# Tuning a nanobody against a Lar family protein

The starting design is a nanobody (VHH) modelled with all three CDR loops against its target, a bacterial restriction alleviation protein of the Lar family.

Starting design: EVQLVESGGGLVQPGGSLRLSCAASGFTFSIHRMSWVRQAPGKGLEWVATISSKGASSYYVDSVKGRFTISRDNAKKSLYLQMNSLRAEDTAVYYCARRARGPFIPDDLSALDHRGQGTLVTVSS

Target: MAEDKKHNCHVCGLYSEDLPWGKDGQSPTYIICDCCGVEFGNEDYTVESTKKYREEWIKKGAPWFISKAKPLNWSLERQLMNIPNKFK

Computed backbone of the complex, before any changes:
Amino acid sequence: MAEDKKHNCHVCGLYSEDLPWGKDGQSPTYIICDCCGVEFGNEDYTVESTKKYREEWIKKGAPWFISKAKPLNWSLERQLMNIPNKFK
Amino acid sequence: EVQLVESGGGLVQPGGSLRLSCAASGFTFSIHRMSWVRQAPGKGLEWVATISSKGASSYYVDSVKGRFTISRDNAKKSLYLQMNSLRAEDTAVYYCARRARGPFIPDDLSALDHRGQGTLVTVSS
């Protein structure tokens, strides 16, 4: 139950009222995460590809895909805590 | 062996329309985000639009919003740019460009790993 973070991007942990991978966790929306820019169902299709995308994103300075969506006091460290455990 | 071939450019009057096409081959088209970029005479390369790999999301430079529409047909391995209400400042060589897989922001030209030879659009009265 505590592992069910279905509202959270597998790459960066961003919360969304929508479900990036649907109610069953297997129905990707192909929407782009406002934070890390991953396309749900594409670069996050496997655990390995998710971690590779995250590493590259962090190496580039963790830029927001939609810069205007970035919260004023945003913390990368705190947001990464929201990544579902399977994808850490 | 990645090939991108643009077509559909030409001479058009201000206020007119053109539709650009890009035929892709030599790679898995449906997993790559794609962009249109342009280069006006004597100027540097400018990002115009980006479309997600499944076409669910599109992003545009502000100067073309509401006038240009990027689209794709993954079954035909084709990328399109519908250009309406054309202006003289839209005169440029337009390039179809593939984006490298991985993180980027929509207008990041450094993420483009291949582009075609371009098609010329001239907007003139």
């Amino acid at each position: 139950m505590a592992e069910d973070k279905k509202h959270n991007c597998h790459v960066c942990g961003l919360y969304s009222e929508d479900l990036p991978w649907g109610k069953d966790g297997q129905s990707p929306t192909y929407i782009i995460c406002d934070c890390c820019g991953v396309e749900f169902g594409n670069e996050d299709y496997t655990v390995e590809s998710t971690k590779k995308y995250r590493e590259e994103w962090i190496k580039k300075g963790a830029p927001w895909f939609i810069s205007k969506a970035k919260p004023l006091n945003w913390s990368l460290e705190r947001q990464l805590m929201n990544i579902p455990n399977k994808f850490k | 062996e990645v090939q991108l071939v643009e077509s559909g450019g030409g001479l058009v009057q201000p206020g007119g329309s053109l539709r650009l096409s890009c035929a892709a081959s030599g790679f898995t088209f449906s997993i790559h985000r794609m962009s249109w970029v342009r280069q006006a005479p004597g100027k540097g390369l400018e990002w115009v639009a980006t479309i997600s790999s499944k076409g669910a999301s599109s992003y545009y430079v502000d100067s073309v919003k509401g006038r240009f529409t990027i689209s794709r047909d993954n079954a035909k391995k084709s990328l399109y740019l519908q250009m309406n209400s054309l202006r003289a400042e839209d005169t440029a060589v337009y390039y179809c460009a593939r984006r490298a897989r991985g993180p980027f922001i929509p207008d990041d030209l450094s993420a483009l790993d291949h582009r075609g030879q371009g098609t010329l659009v001239t907007v003139s009265s």

Residues are numbered sequentially along each chain, not by an antibody scheme, and belong to the binder unless marked as the target's. All structures and binding outcomes here come from computation, not from measurement.

In CDR1, the Ile31 backbone hydrogen-bonds to target Asn42, while Arg33 engages target Gly37 and Glu43. In CDR2, Ser53 and the Lys54 backbone bond to target Glu39, Lys54 lies against target Tyr30, and Tyr59 meets target Phe65. In CDR3, Arg101 bonds to target Asn42, Pro103 sits against a target helix, and Phe104 and Pro106 rest on target Phe65.

## 1. Tyr59Phe/Arg101Lys

What do the conservative mutations Tyr59Phe/Arg101Lys do together?

Result: Predicted affinity decreases. Phe59 still touches target Phe65, and Lys101 keeps the hydrogen bond to target Asn42. The contacts do not explain the loss, and neither mutation can be singled out. The starting design remains the parent, meaning the best design so far, on which the next is built.

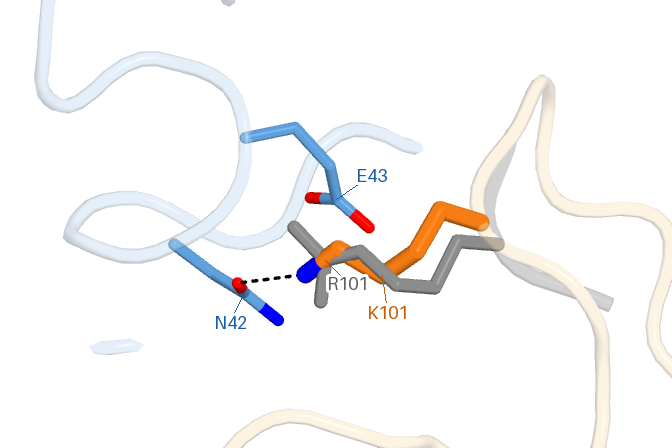
Arg101Lys near target Asn42 and Glu43, with the old side chain gray, the new one orange and target residues blue. Each close-up shows one of several predicted models, with close polar atoms joined by dashes; the text counts only contacts that most of the models share.

## 2. Arg33Tyr

How does Arg33Tyr fare in CDR1?

Result: The design is expected to be a weaker binder. Arginine's salt bridge to target Glu43 and hydrogen bond to the target Gly37 backbone give way to packing against target Ile32 and Glu39. That apparently does not compensate, even with a new bond from the Gly102 backbone to target Glu43.

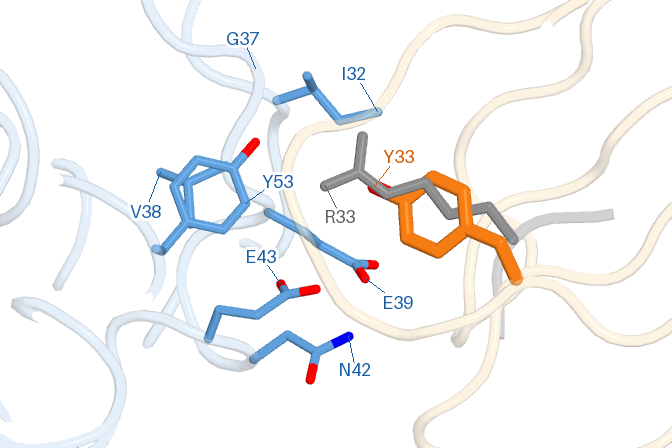
Arg33Tyr among target Ile32, Gly37, Glu39 and Glu43.

## 3. Pro103Arg

What follows from Pro103Arg in CDR3?

Result: Predicted affinity decreases sharply. Proline nestles against target Tyr53, Glu56, Trp57 and Lys60, whereas the mutant cannot be placed reliably. A compact, rigid ring probably suits this helical surface better than a long, charged chain.

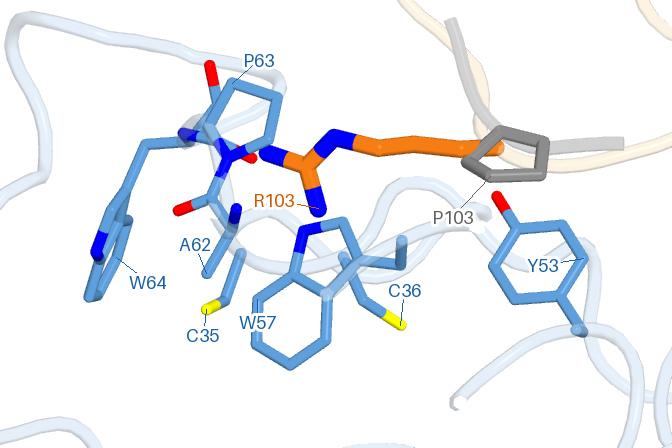
Pro103Arg laid onto the parent's pose, near target Tyr53, Trp57 and Trp64.

## 4. Lys54Trp

What is the effect of Lys54Trp in CDR2?

Result: The design is far inferior by the score. Lysine lay along target Tyr30, its backbone bonded to target Glu39. With tryptophan no dependable binding arrangement emerges, perhaps because the double ring is too bulky here.

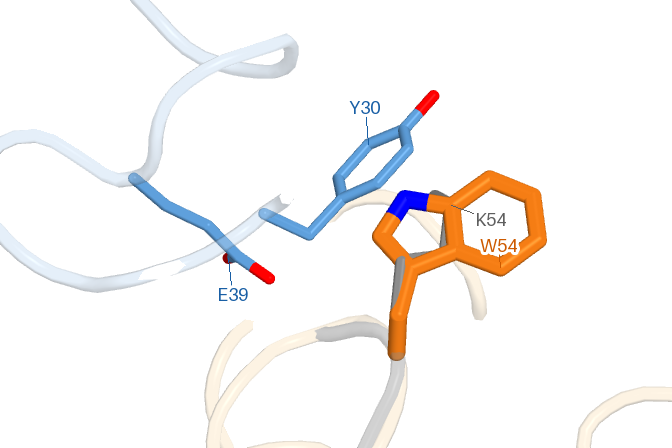
Lys54Trp superimposed on the parent's pose, beside target Tyr30 and Glu39.

## 5. Arg33Asn

How does the short amide of Arg33Asn compare with arginine?

Result: It is expected to reduce affinity greatly. The binder's placement becomes uncertain. Asparagine plausibly falls short of arginine's partners, target Gly37 and Glu43, while offering little nonpolar surface in exchange.

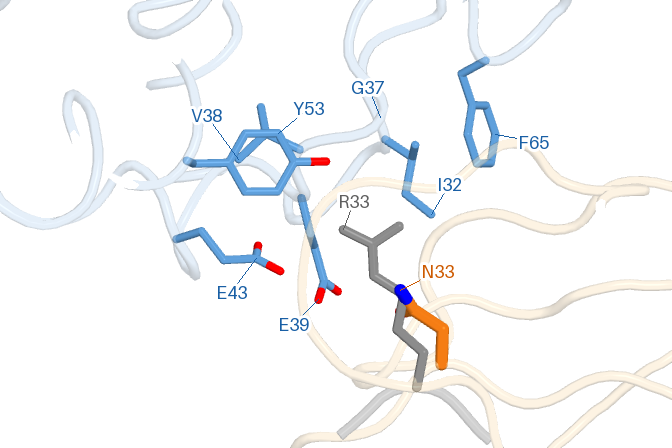
Arg33Asn with target Ile32, Gly37, Glu39 and Glu43.

## 6. Arg33Tyr/Ser53Arg

What happens when Arg33Tyr/Ser53Arg shifts an arginine from CDR1 to CDR2?

Result: A much weaker binder is expected. The parent's hydrogen bonds from these positions to target Gly37, Glu39 and Asn42 cannot be traced in the unreliable mutant complex. Arg33Tyr alone cost less, which suggests that Ser53Arg adds to the damage.

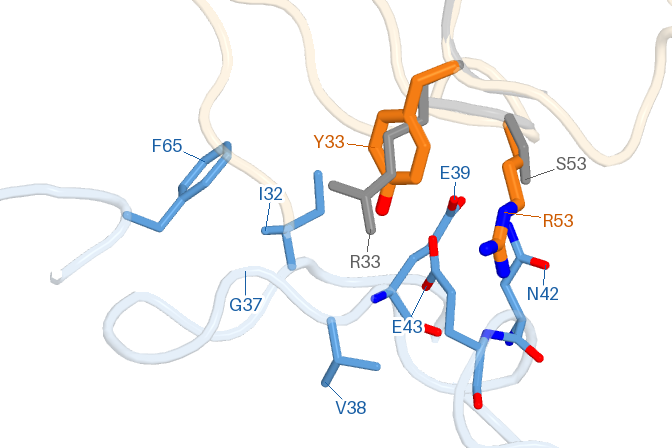
Arg33Tyr/Ser53Arg laid onto the parent's pose, with target Ile32, Glu39, Asn42 and Glu43.

## 7. Ser53Arg

What does Ser53Arg do by itself?

Result: Predicted affinity decreases steeply. Serine hydrogen-bonds to target Glu39 and Asn42, but the arginine design finds no convincing position. Although a positive charge might seem suited to the nearby glutamates, the site probably has room only for a small side chain.

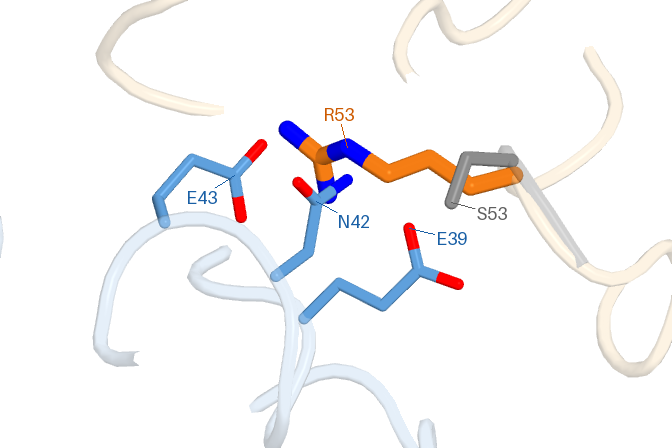
Ser53Arg overlaid on the parent's pose, near target Glu39, Asn42 and Glu43.

## 8. Lys54His

How does Lys54His compare with the parent?

Result: It is expected to enhance affinity, and this design becomes the parent. Histidine preserves both the packing against target Tyr30 and the backbone bond to target Glu39, so the contacts alone do not explain the gain. Its small ring may fit against the tyrosine where tryptophan's cannot.

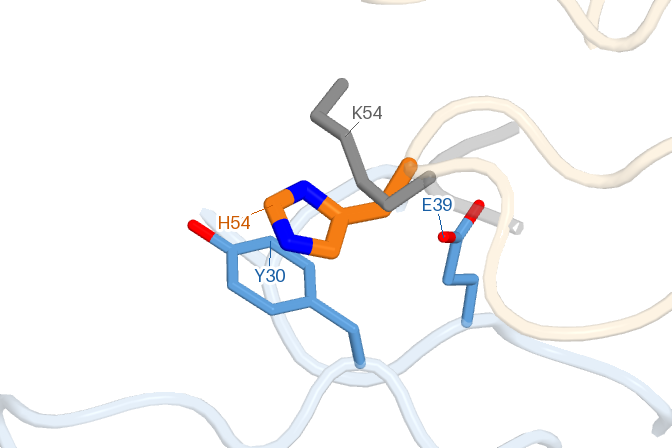
Lys54His beside target Tyr30 and Glu39.

## 9. Arg33Leu/Ile105Val

What comes of changing CDR1 and CDR3 together with Arg33Leu/Ile105Val?

Result: The design is superior by the score, and both mutations are carried forward. Leu33 gives up arginine's polar bonds and only grazes target Ile32 and Glu39. Val105 meets target Pro63, whereas isoleucine had no consistent partner.

Elsewhere, Ser52, Tyr59 and Arg101 gain packing against target Ile32, Ile66 and Glu43, respectively, while Phe104 loses its backbone bond to target Tyr53 and its packing on target Phe65. The interface seems to settle into a better fit, but neither mutation can be credited alone.

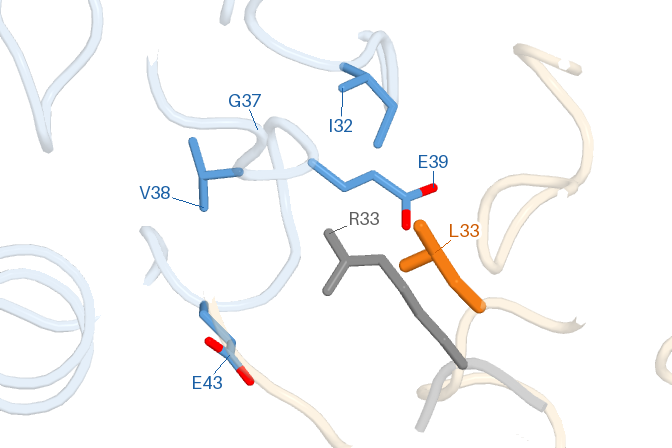
Arg33Leu among target Ile32, Gly37, Glu39 and Glu43.

## 10. Arg101Gly

What happens when Arg101Gly removes a CDR3 side chain?

Result: The design is expected to be a far weaker binder. Arginine hydrogen-bonded to target Asn42 and lay against target Glu43 in a salt bridge, while glycine makes no lasting contact. Those losses, perhaps with added loop flexibility, are the likely cause.

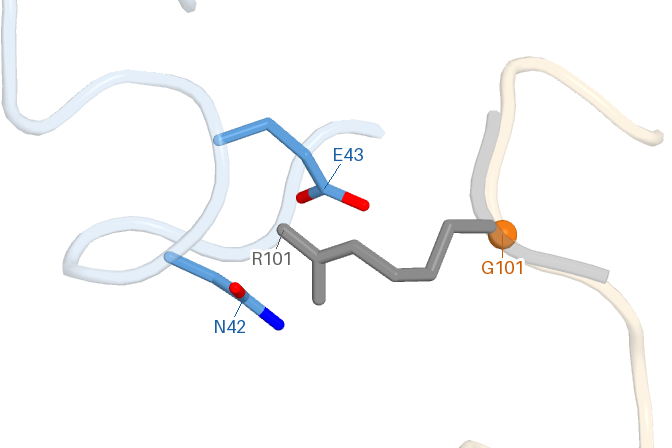
Arg101Gly near target Asn42 and Glu43.

## 11. Pro106Val

How does CDR3 respond to Pro106Val?

Result: Predicted affinity increases, giving a new parent. Valine keeps proline's contact with target Phe65, reaches target Ile66, and forms a backbone-to-backbone hydrogen bond with target Phe65. Unlike proline, it has a backbone NH to donate, which may underlie the gain.

Leu33 also settles against target Ile32 and Phe65, and framework Asp62 forms a salt bridge with target Lys68, although Arg101 lets go of target Glu43.

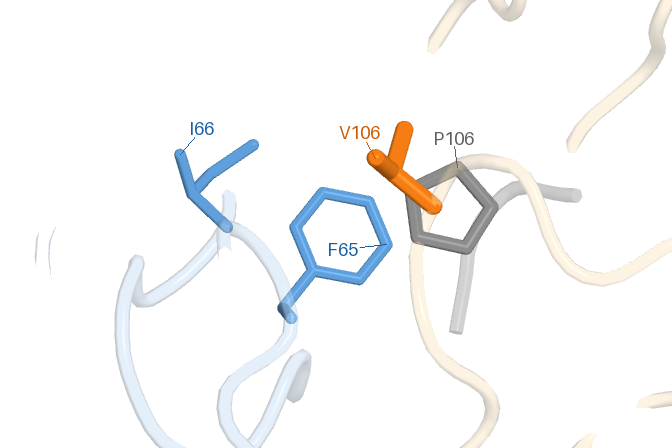
Pro106Val beside target Phe65 and Ile66.

## 12. Phe104His

What does the more polar ring of Phe104His do?

Result: Predicted affinity is essentially unchanged, so the parent stays. Phenylalanine only brushed target Lys60 and Phe65. Histidine hydrogen-bonds to that lysine, and Arg101 and Gly102 engage target Glu43, but Pro103 loses its packing against target Lys60. These changes may cancel.

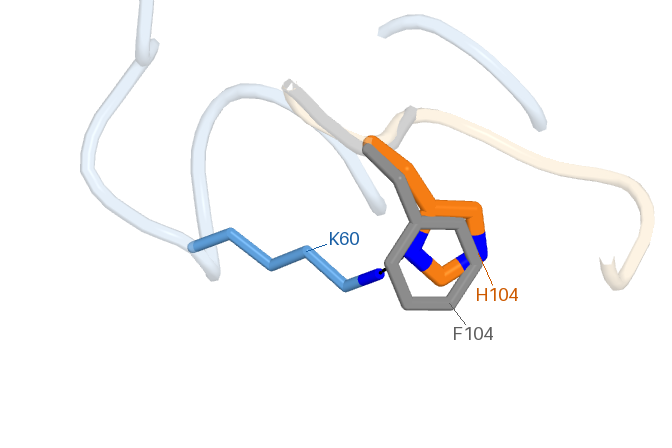
Phe104His next to target Lys60.

## 13. Val105Ser

What is the effect of introducing a hydroxyl with Val105Ser?

Result: The design is about level with the parent by the score and is not kept. Packing against target Pro63 is exchanged for a hydrogen bond to the target Trp64 backbone, apparently an even trade.

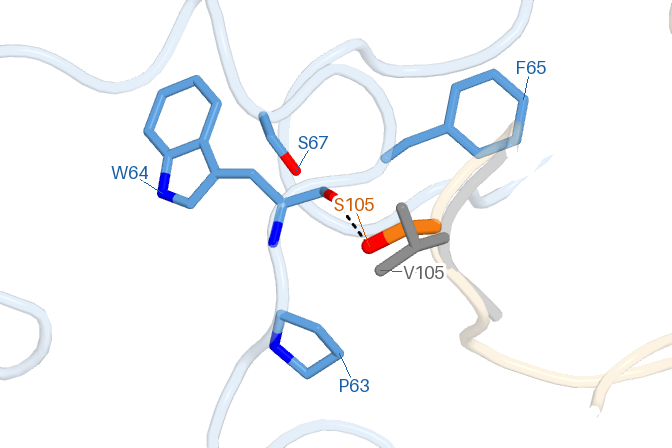
Val105Ser with target Pro63, Trp64, Phe65 and Ser67.

## 14. Ser52Gly

What happens when Ser52Gly trims CDR2?

Result: The design is expected to be a stronger binder and becomes the parent. Serine rested on target Ile32, whereas glycine merely skims it and target Glu39. Ser57 now packs against that isoleucine, and the Pro103 backbone bonds to target Lys60. Meanwhile Leu33 leaves target Phe65, and His54 loses its backbone bond to target Glu39. Glycine may help indirectly, by letting its neighbours sit closer.

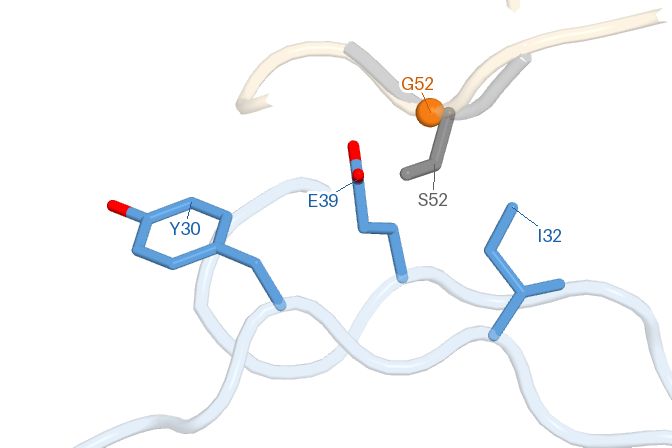
Ser52Gly near target Tyr30, Ile32 and Glu39.

## 15. Leu33Trp

How does the larger side chain of Leu33Trp fare?

Result: It is expected to reduce affinity. Tryptophan keeps leucine's contact with target Ile32, adds packing against target Glu39 and Phe65, and hydrogen-bonds to that glutamate. Arg101 regains its salt bridge to target Glu43. However, Ile31 and Arg101 lose their bonds to target Asn42, as does Pro103 to target Lys60. The ring seems to win local contacts by displacing others.

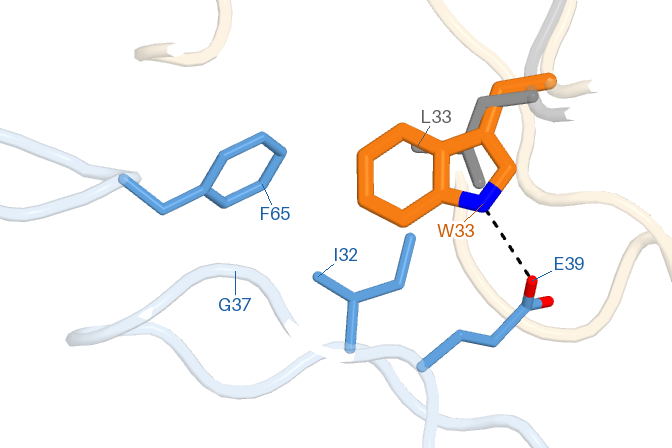
Leu33Trp among target Ile32, Gly37, Glu39 and Phe65.

## 16. Gly102Val/Pro103Tyr

What do the adjacent CDR3 mutations Gly102Val/Pro103Tyr do?

Result: The design is inferior by the score. Glycine made only glancing contacts, but proline was well seated on the target helix, and both replacements just graze target Lys60. Phe104 moves onto target Tyr53 and Glu56, and Arg101 pairs with target Glu43, while Ile31 and Arg101 release target Asn42. The loop's shape probably changes, though either mutation could be responsible.

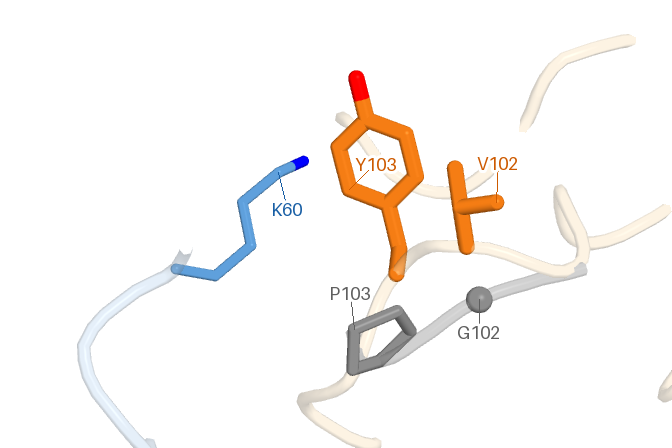
Gly102Val/Pro103Tyr near target Lys60, with the parent laid onto the new pose.

## 17. Val105Ala

What follows from shortening a side chain with Val105Ala?

Result: Predicted affinity holds roughly steady, and valine is retained. Alanine gives up packing on target Pro63 and lightly touches target Trp64 and Phe65. Leu33 gains contact with target Phe65 and Phe104 with target Lys60, while Pro103 loses its backbone bond to that lysine. As with serine, the target Pro63 contact appears dispensable.

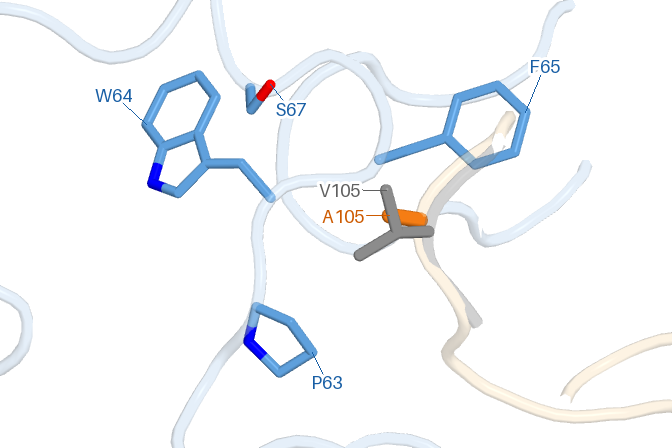
Val105Ala with target Pro63, Trp64, Phe65 and Ser67.

## What this target wants from a binder

The best overall is design 14, which carries Arg33Leu/Ser52Gly/Lys54His/Ile105Val/Pro106Val. It is expected to be a much stronger binder than the starting design, and its interface is predicted with confidence.

Final design: EVQLVESGGGLVQPGGSLRLSCAASGFTFSIHLMSWVRQAPGKGLEWVATIGSHGASSYYVDSVKGRFTISRDNAKKSLYLQMNSLRAEDTAVYYCARRARGPFVVDDLSALDHRGQGTLVTVSS

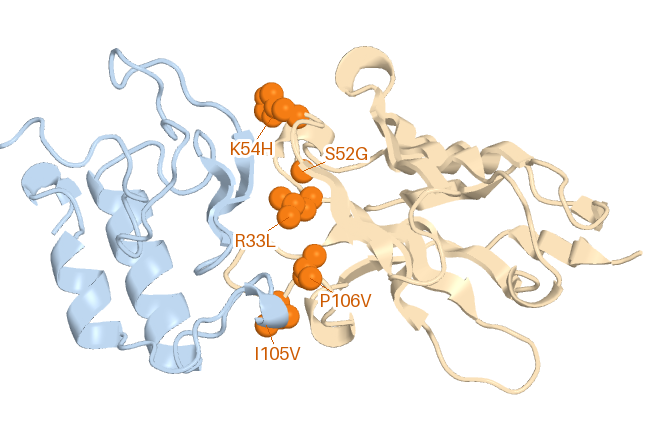
The final complex, with the target pale blue, the binder pale orange and side chains that differ from the start as orange spheres.

The predictions favor a polar anchor at target Glu39 and Asn42: a small hydrogen-bonding serine at binder position 53, arginine at 101, and the Ile31 backbone. Designs that exchange the bonds to target Asn42 for other contacts fare worse.

Around this anchor they favor compact packing. Pro103 fits the target helix, and the modest ring of His54 joins Ala56 against target Tyr30. Aliphatic Leu33, Ser57 and Tyr59 gather on target Ile32, with glycine preferred to serine at 52. Tyr59 and Val106 cover target Phe65 and Ile66, where valine offers both a nonpolar side chain and a backbone free to hydrogen-bond. Acidic Asp62 complements target Lys68.

Binder positions 104 and 105 tolerate the smaller or more polar residues tried. The predictions disfavor large aromatics or asparagine at 33, arginine at 53 or 103, tryptophan at 54, glycine at 101, and replacing the Gly102–Pro103 pair with bulkier residues.